# Mutations in a nanobody designed against glutaredoxin

The target is glutaredoxin from Rhabditida.

Target sequence: MLRALQRSFISTSRLYSTATPKLSSELKNKIDKMVKADDVVVFMKGTQQEPMCGFSRNVKLVLDFHDVKFKDYNVLEDQELREGVKAYSEWPTIPQVFVKGEFVGGCDIVVQMHKDGEIS

Starting nanobody, numbered sequentially along the chain: EVQLVESGGRLVRTGGSLRLSCAASGLTFGITVMSWFRQAPGKEREVVADIYESNGRTWHADFVKGRFTISRDNAKNTVYLQMNSLKPEDTAVYYCARHVISPYDFEQHWGQGTQVTVSS

Here is the predicted structure of the unmutated complex.
């Protein structure tokens, strides 16, 4: 399921502190900037040069097959980010792929999009 | 059907050497990446090295760089992992994997694994 709805809840609120929620306003704003830092952003275990798990590596393989350049963020270096991005996207696993700031999916979704001919 | 058979895992002393083999069978289409993964008890499976069948390009994880070398014998359809300067932390089950990616397909095949034990 695509995630445009979660973004509007988080990014348009603006004026209140969410000190008790899973995702603080500061972390939400940080992640919002990160997912907009490049046309394609991947939160993964390891990096695209050194993927550390099979799911993250499979996303890299698919994107490389299609010559898609992407910016990676290694969540193994930052547990707060790792849990924050799951809350931000409402998706419980890593890797997570964002395209032009919008969450697209994890490994299974990206692989399925490839099989369906939906990656360009 | 694609089958992968690993061999060569055994007990060796610290500082020793070992060569793992992975015989692959079955026809595939697309870009094929052969890999070695490893999994130590209680840890997640991690990527050790890759080799692209089409052009022989290789990649090695930083934690094995300079010590392990992946290679391929095209005539025998066999991939090797030459392991030198072995350390106790290299103790793991080593898995051969084959990833095949084509425009509308993504296949992943695993061997059964071969145990490498490095004694102090």
């Amino acid at each position: 399921m695509l995630r445009a709805l979660q973004r509007s809840f988080i990014s348009t609120s603006r004026l209140y502190s969410t000190a008790t929620p899973k995702l603080s306003s500061e972390l939400k704003n940080k992640i919002d900037k990160m997912v907009k830092a490049d046309d394609v952003v991947v939160f993964m275990k390891g990096t695209q040069q050194e993927p550390m798990c099979g799911f993250s590596r499979n996303v890299k393989l698919v994107l490389d097959f299609h010559d898609v350049k992407f910016k990676d963020y290694n969540v193994l270096e930052d547990q707060e980010l790792r849990e924050g991005v799951k809350a931000y996207s409402e998706w419980p696993t890593i890797p997570q792929v964002f395209v032009k700031g919008e969450f697209v999916g994890g490994c299974d979704i990206v692989v399925q999009m490839h099989k369906d001919g939906e990656i360009s | 059907e694609v089958q992968l058979v690993e061999s060569g895992g055994r007990l060796v002393r610290t500082g020793g050497s070992l060569r793992l083999s992975c015989a692959a069978s079955g026809l595939t289409f697309g870009i094929t990446v052969m890999s070695w993964f490893r999994q130590a008890p209680g840890k997640e499976r991690e990527v050790v090295a890759d080799i692209y069948e089409s052009n022989g390009r290789t990649w090695h994880a930083d934690f094995v760089k300079g010590r392990f070398t992946i290679s391929r014998d095209n005539a025998k359809n066999t991939v090797y992992l030459q392991m030198n300067s072995l350390k106790p932390e290299d103790t793991a089950v080593y898995y051969c994997a084959r990833h095949v990616i084509s425009p509308y397909d993504f296949e992943q095949h695993w061997g059964q694994g071969t145990q490498v034990t490095v004694s102090s």

All structures and effects on binding reported here are computed, not measured.

## 1. V33→D

Following V33→D, the nanobody is predicted to bind more weakly than the starting design, which remains the baseline. V33, in CDR1, only grazes target R57 and L61, and the mutant cannot be placed reliably on the target. Aspartate could in principle pair with the arginine, but a charge beside the leucine may cost more than it returns.

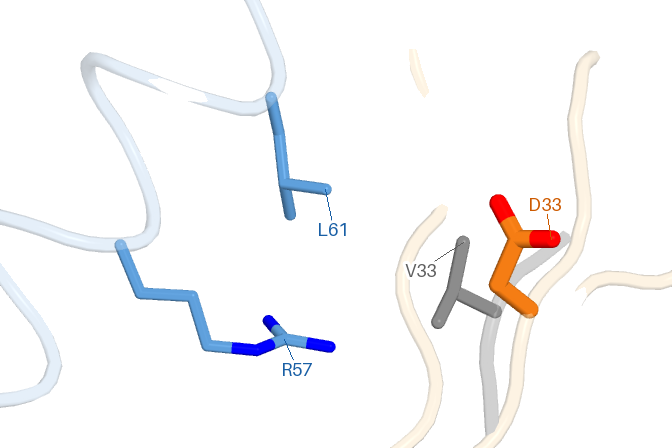
V33→D overlaid on the baseline pose, with the old side chain in gray, the new one in orange and target R57 and L61 in blue. Dashes in these pictures mark polar contacts in a single prediction; a bond that most other predictions lack is treated as absent in the text.

## 2. D50→P

In terms of predicted binding, D50→P is a large step backward from the baseline. D50, in CDR2, forms a salt bridge with target R57, whereas the mutant has no dependable binding mode. Proline removes the charge and may also distort the backbone, so D50 stays.

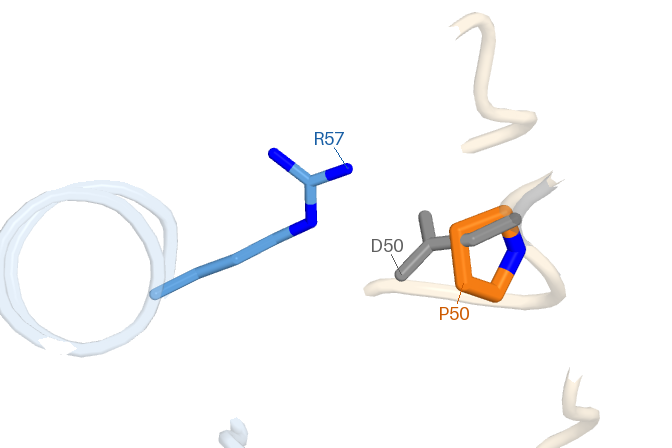
D50→P overlaid on the baseline pose, beside target R57.

## 3. D105→G

D105→G is likely detrimental to binding and is not kept. D105, in CDR3, hydrogen-bonds through its backbone to target H114, while the mutant's placement is uncertain. Glycine could make the same bond, so the loss may reflect a more flexible loop.

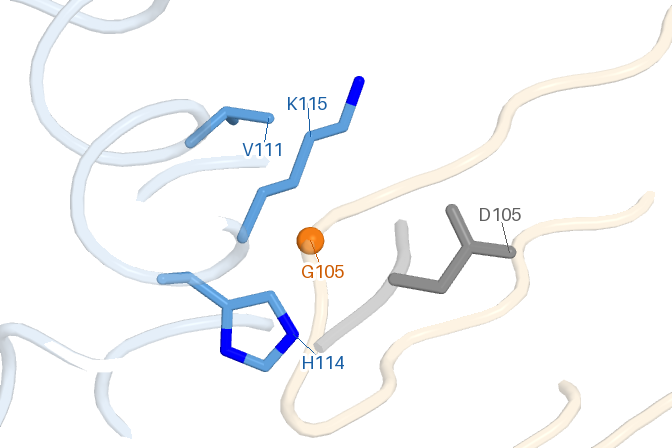
D105→G overlaid on the baseline pose, near target V111, H114 and K115.

## 4. Y52→W + H99→F

The binder bearing Y52→W + H99→F is predicted to stick to the target better than the baseline, and both mutations are carried forward. In CDR2, Y52 only brushes target L61, whereas the larger W52 rests against it. In CDR3, H99 hydrogen-bonds to target R57 and N58 and contacts L61; F99 gives up the hydrogen bonds and packs against all three. Binder F63 also gains a contact with target M52.

Better nonpolar packing plausibly outweighs the lost bonds, although neither mutation can be credited alone.

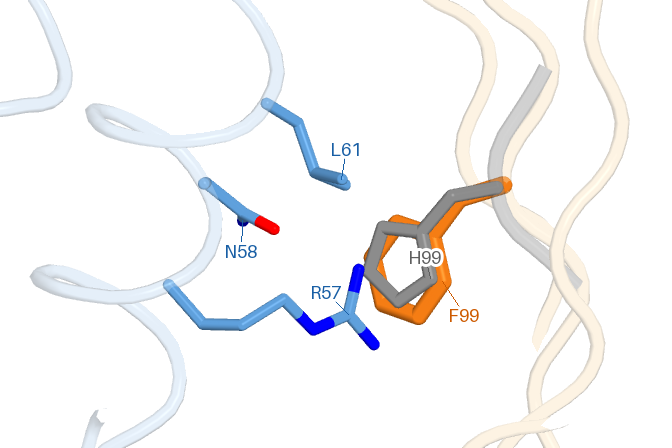
H99→F with target R57, N58 and L61.

## 5. S35→M

Predicted affinity is greatly diminished by S35→M, and the baseline stands. The small CDR1 serine hydrogen-bonds to target R57, and no reliable complex emerges with methionine. The longer side chain lacks the hydroxyl and probably crowds the arginine.

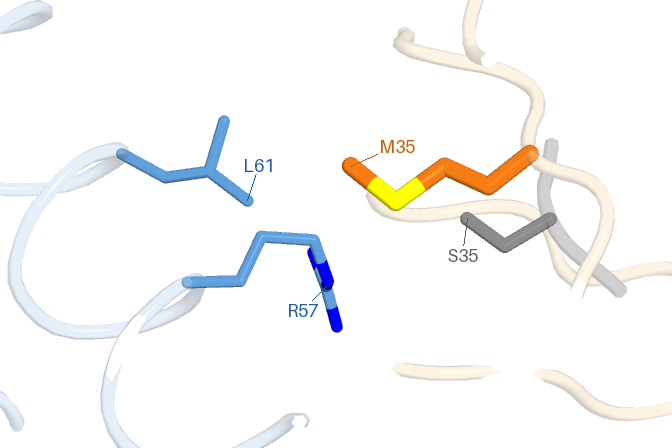
S35→M with target R57 and L61.

## 6. D105→I

Following D105→I, the nanobody is expected to bind more strongly, and this mutant becomes the baseline. The backbone hydrogen bond to target H114 persists, and the neighboring binder residue Y104 gains contact with target D116.

Position 105 thus appears not to need a carboxylate. Unlike glycine, the β-branched isoleucine may restrain the loop while removing a negative charge from the vicinity of target D116.

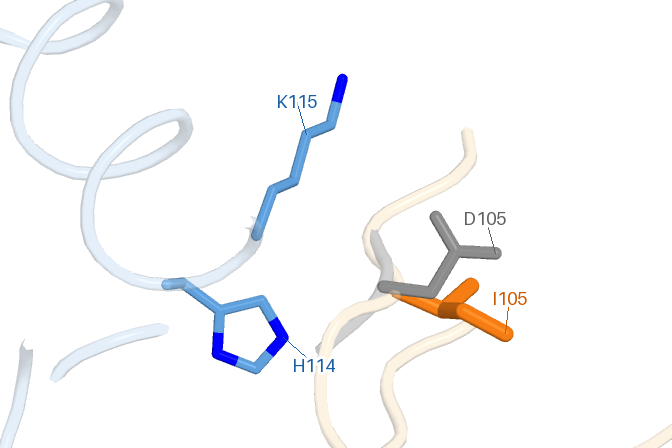
D105→I with target H114 and K115.

## 7. Q108→E

For modelled binding, Q108→E is a step backward from the baseline and is dropped. Either side chain at this CDR3 position makes only marginal contact with target N58, but binder Y104 loses its packing against target K115. The added charge may act indirectly, by shifting the loop.

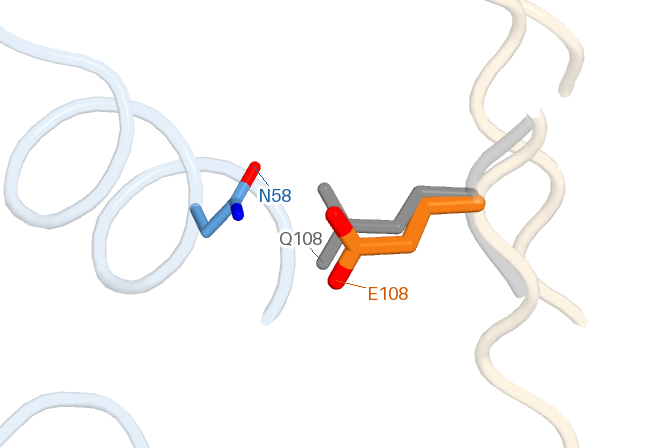
Q108→E beside target N58.

## 8. T32→I + N55→S

T32→I + N55→S is likely neutral for binding, and the baseline is unchanged. Neither position 32 in CDR1 nor position 55 in CDR2 holds a consistent contact with the target before or after mutation, which fits the lack of an effect.

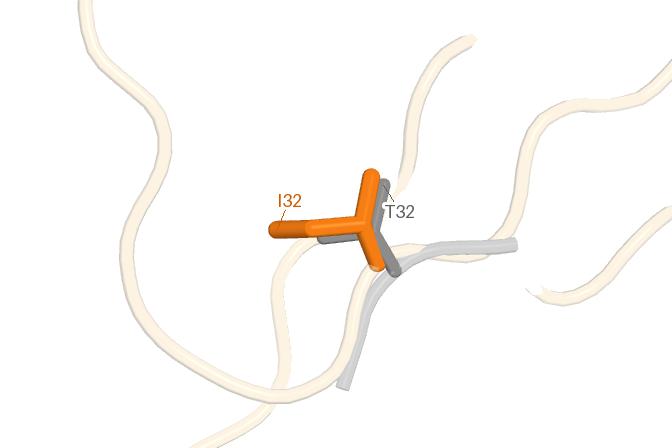
T32→I, with no target residue close enough to be drawn.

## 9. W59→I + F106→V

The binder bearing W59→I + F106→V is predicted to stick far worse than the baseline and is discarded. W59, in CDR2, hydrogen-bonds to the backbone of target Q49 and lies against E50 and P51. F106, in CDR3, covers target N58, L61, V62 and V111, a largely hydrophobic helical surface.

The mutant has no well-defined position on the target. Both replacements are still nonpolar, which suggests that size, ring shape or the tryptophan's hydrogen bond matters, though the two mutations cannot be separated.

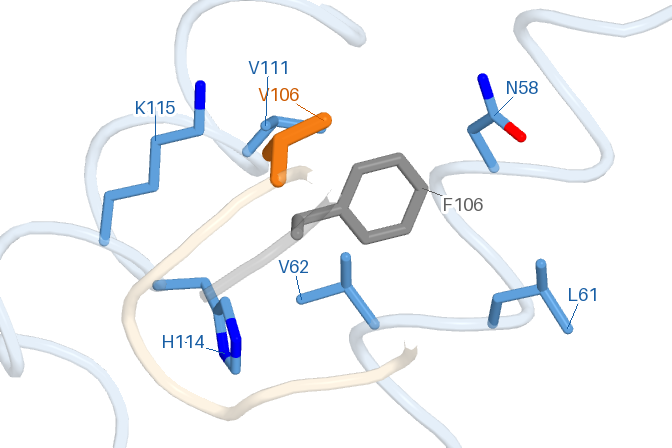
F106→V overlaid on the baseline pose, with target N58, L61, V62, V111, H114 and K115.

## 10. F29→S

With F29→S, computed affinity falls far below the baseline, so F29 is retained. Neither residue at this CDR1 position steadily touches the target, yet binder Y104 loses contact with target K115. Phenylalanine here often packs into an antibody domain's own core, so its removal may unsettle the binding loops.

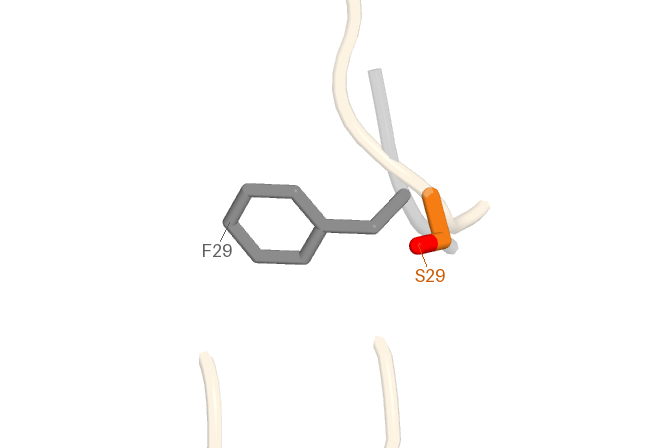
F29→S, with no target residue near enough to show.

## 11. V33→I

Following V33→I, the nanobody is predicted to bind more strongly, and the mutation joins the baseline. Valine only skims target R57 and L61, whereas isoleucine packs against L61. Together with the loss on V33→D, this suggests that the site favors a nonpolar side chain long enough to reach the leucine.

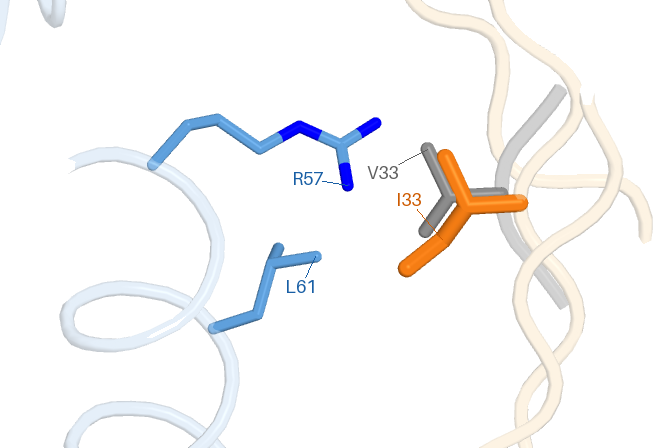
V33→I with target R57 and L61.

## 12. F29→S in the I33 background

In terms of predicted binding, F29→S is a step backward from the updated baseline and is again left out. Position 29 still has no lasting target contact, and binder F106 gains one with target L61. These contacts do not explain the loss, which remains compatible with a structural role for F29.

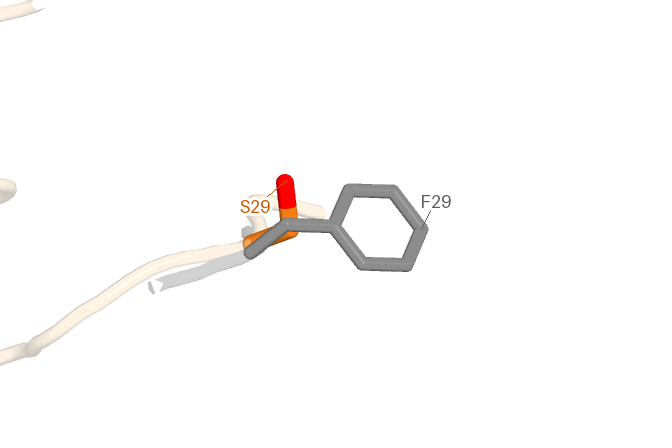
F29→S, with no target residue within drawing range.

## 13. Q108→E in the I33 background

Q108→E is likely neutral for binding relative to this baseline and is not adopted. Both residues just graze target N58, and binder F106 picks up a contact with target L61. This time binder Y104 loses no contact, which may be why the earlier penalty does not recur.

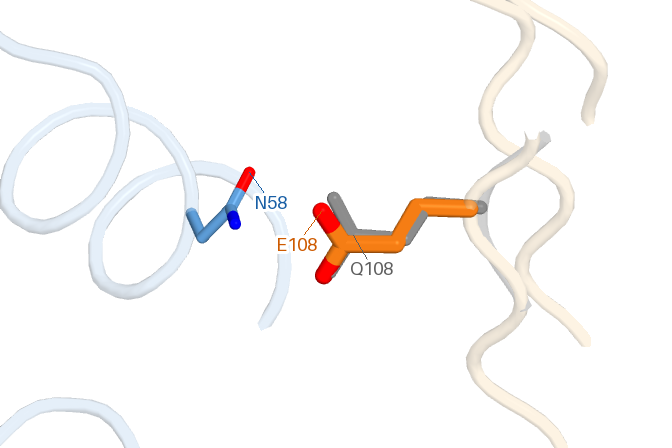
Q108→E near target N58.

## 14. W52→Y + I105→D

The binder bearing W52→Y + I105→D, which restores two starting residues, is expected to stick far worse than the baseline. In this background, both tryptophan and tyrosine at position 52 touch target L61 only lightly. Position 105 keeps its backbone bond to target H114, but binder Y104 loses contact with target D116.

That change mirrors mutant 6 and suggests that I105 helps position Y104, although a contribution from position 52 cannot be excluded. W52 and I105 both stay.

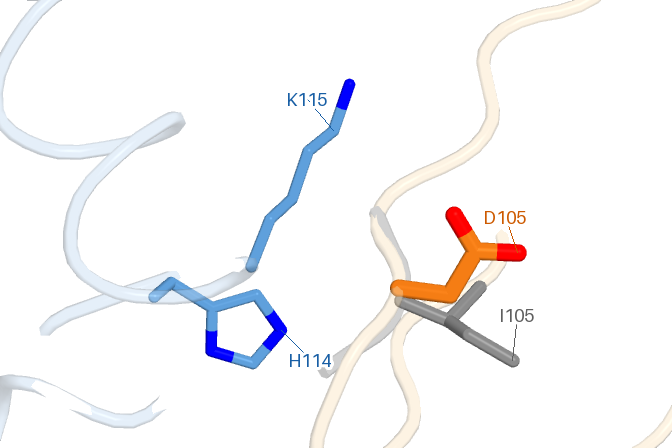
I105→D with target H114 and K115.

## 15. F99→P

Predicted affinity drops sharply with F99→P, leaving the baseline in place. F99 lies against target R57 in the baseline, and the mutant yields no trustworthy complex. Proline removes the aromatic surface and probably alters the backbone near the start of CDR3.

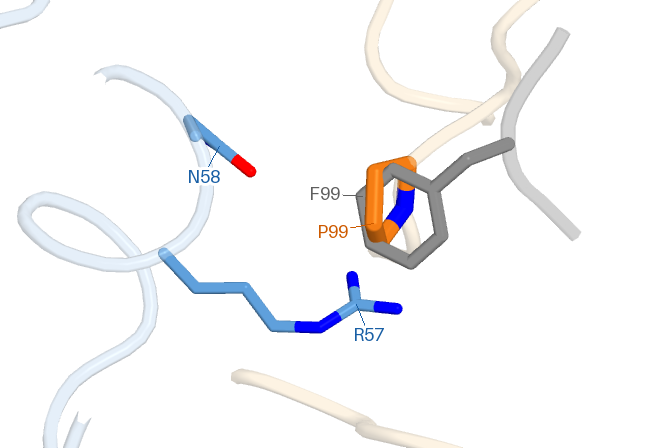
F99→P with target R57 and N58.

## 16. I101→Y + P103→W

Following I101→Y + P103→W, modelled binding is much weaker, and neither mutation is kept. In CDR3, I101 contacts target L61 and F65, and P103 also rests on that phenylalanine. The mutant cannot be positioned with confidence. Two bulky aromatics may overfill the site, or the loop may lose a shape set by proline; either mutation could be responsible.

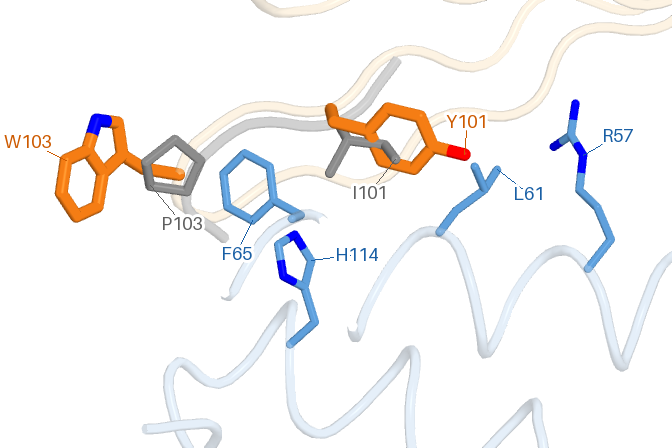
I101→Y + P103→W overlaid on the baseline pose, with target R57, L61, F65 and H114.

## 17. F99→Y

For computed binding, F99→Y is a large step backward from the baseline, so F99 stays. Tyrosine keeps the packing against target R57, adds a hydrogen bond to it and contacts target L61, which binder F106 now reaches too. However, framework residue D62 of the binder loses its backbone hydrogen bond to target E50.

The local gains do not account for the result. Accommodating the hydroxyl may shift the binder at the expense of another part of the interface.

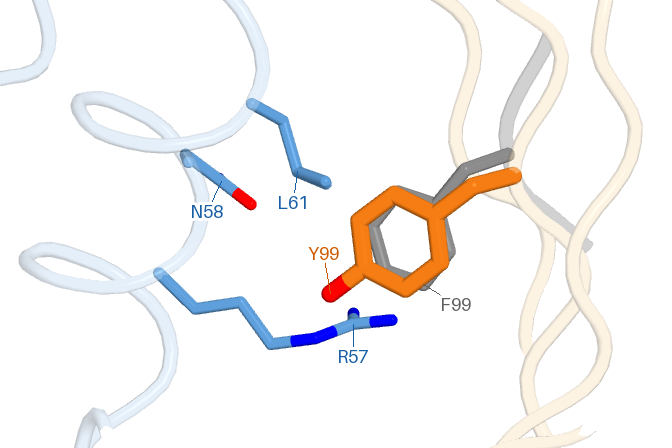
F99→Y with target R57, N58 and L61.

## Final design and target preferences

The best design is mutant 11, which carries V33→I + Y52→W + H99→F + D105→I. It is predicted to bind far better than the starting nanobody, and its interface is modelled with confidence.

Final sequence: EVQLVESGGRLVRTGGSLRLSCAASGLTFGITIMSWFRQAPGKEREVVADIWESNGRTWHADFVKGRFTISRDNAKNTVYLQMNSLKPEDTAVYYCARFVISPYIFEQHWGQGTQVTVSS

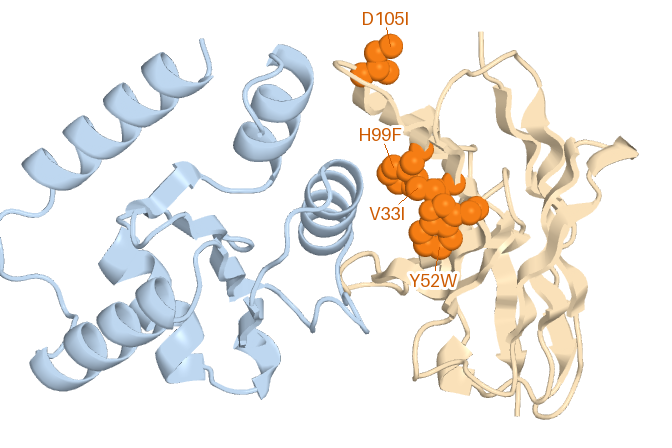
The final complex, with the target in pale blue, the binder in pale orange and the side chains that differ from the start as orange spheres.

The predictions favor a binder that surrounds target R57 with an acid at position 50, a small hydrogen-bonding residue at 35 and phenylalanine at 99, whose gain over histidine is seen only together with W52. The target's hydrophobic helical surface favors fitted nonpolar side chains: binder I33 and I101 on target L61, binder I31, I101 and P103 on target F65, and binder F106 on target V62 and V111.

On one flank, the backbones of binder S102 and I105 bond to target H114, while binder Y104 lies along target K115, D116 and G117. On the other, binder W59 and D62 engage the target loop from Q49 to P51, and binder E44, which no mutant tests, pairs with target K45.

In the binder, the predictions disfavor aspartate at 33, aspartate or glycine at 105, methionine at 35, proline at 50 or 99, and even an added hydroxyl at 99. They also argue against shrinking W59 and F106 together, enlarging I101 and P103 together, and replacing F29 with serine, even though F29 makes no steady contact with the target.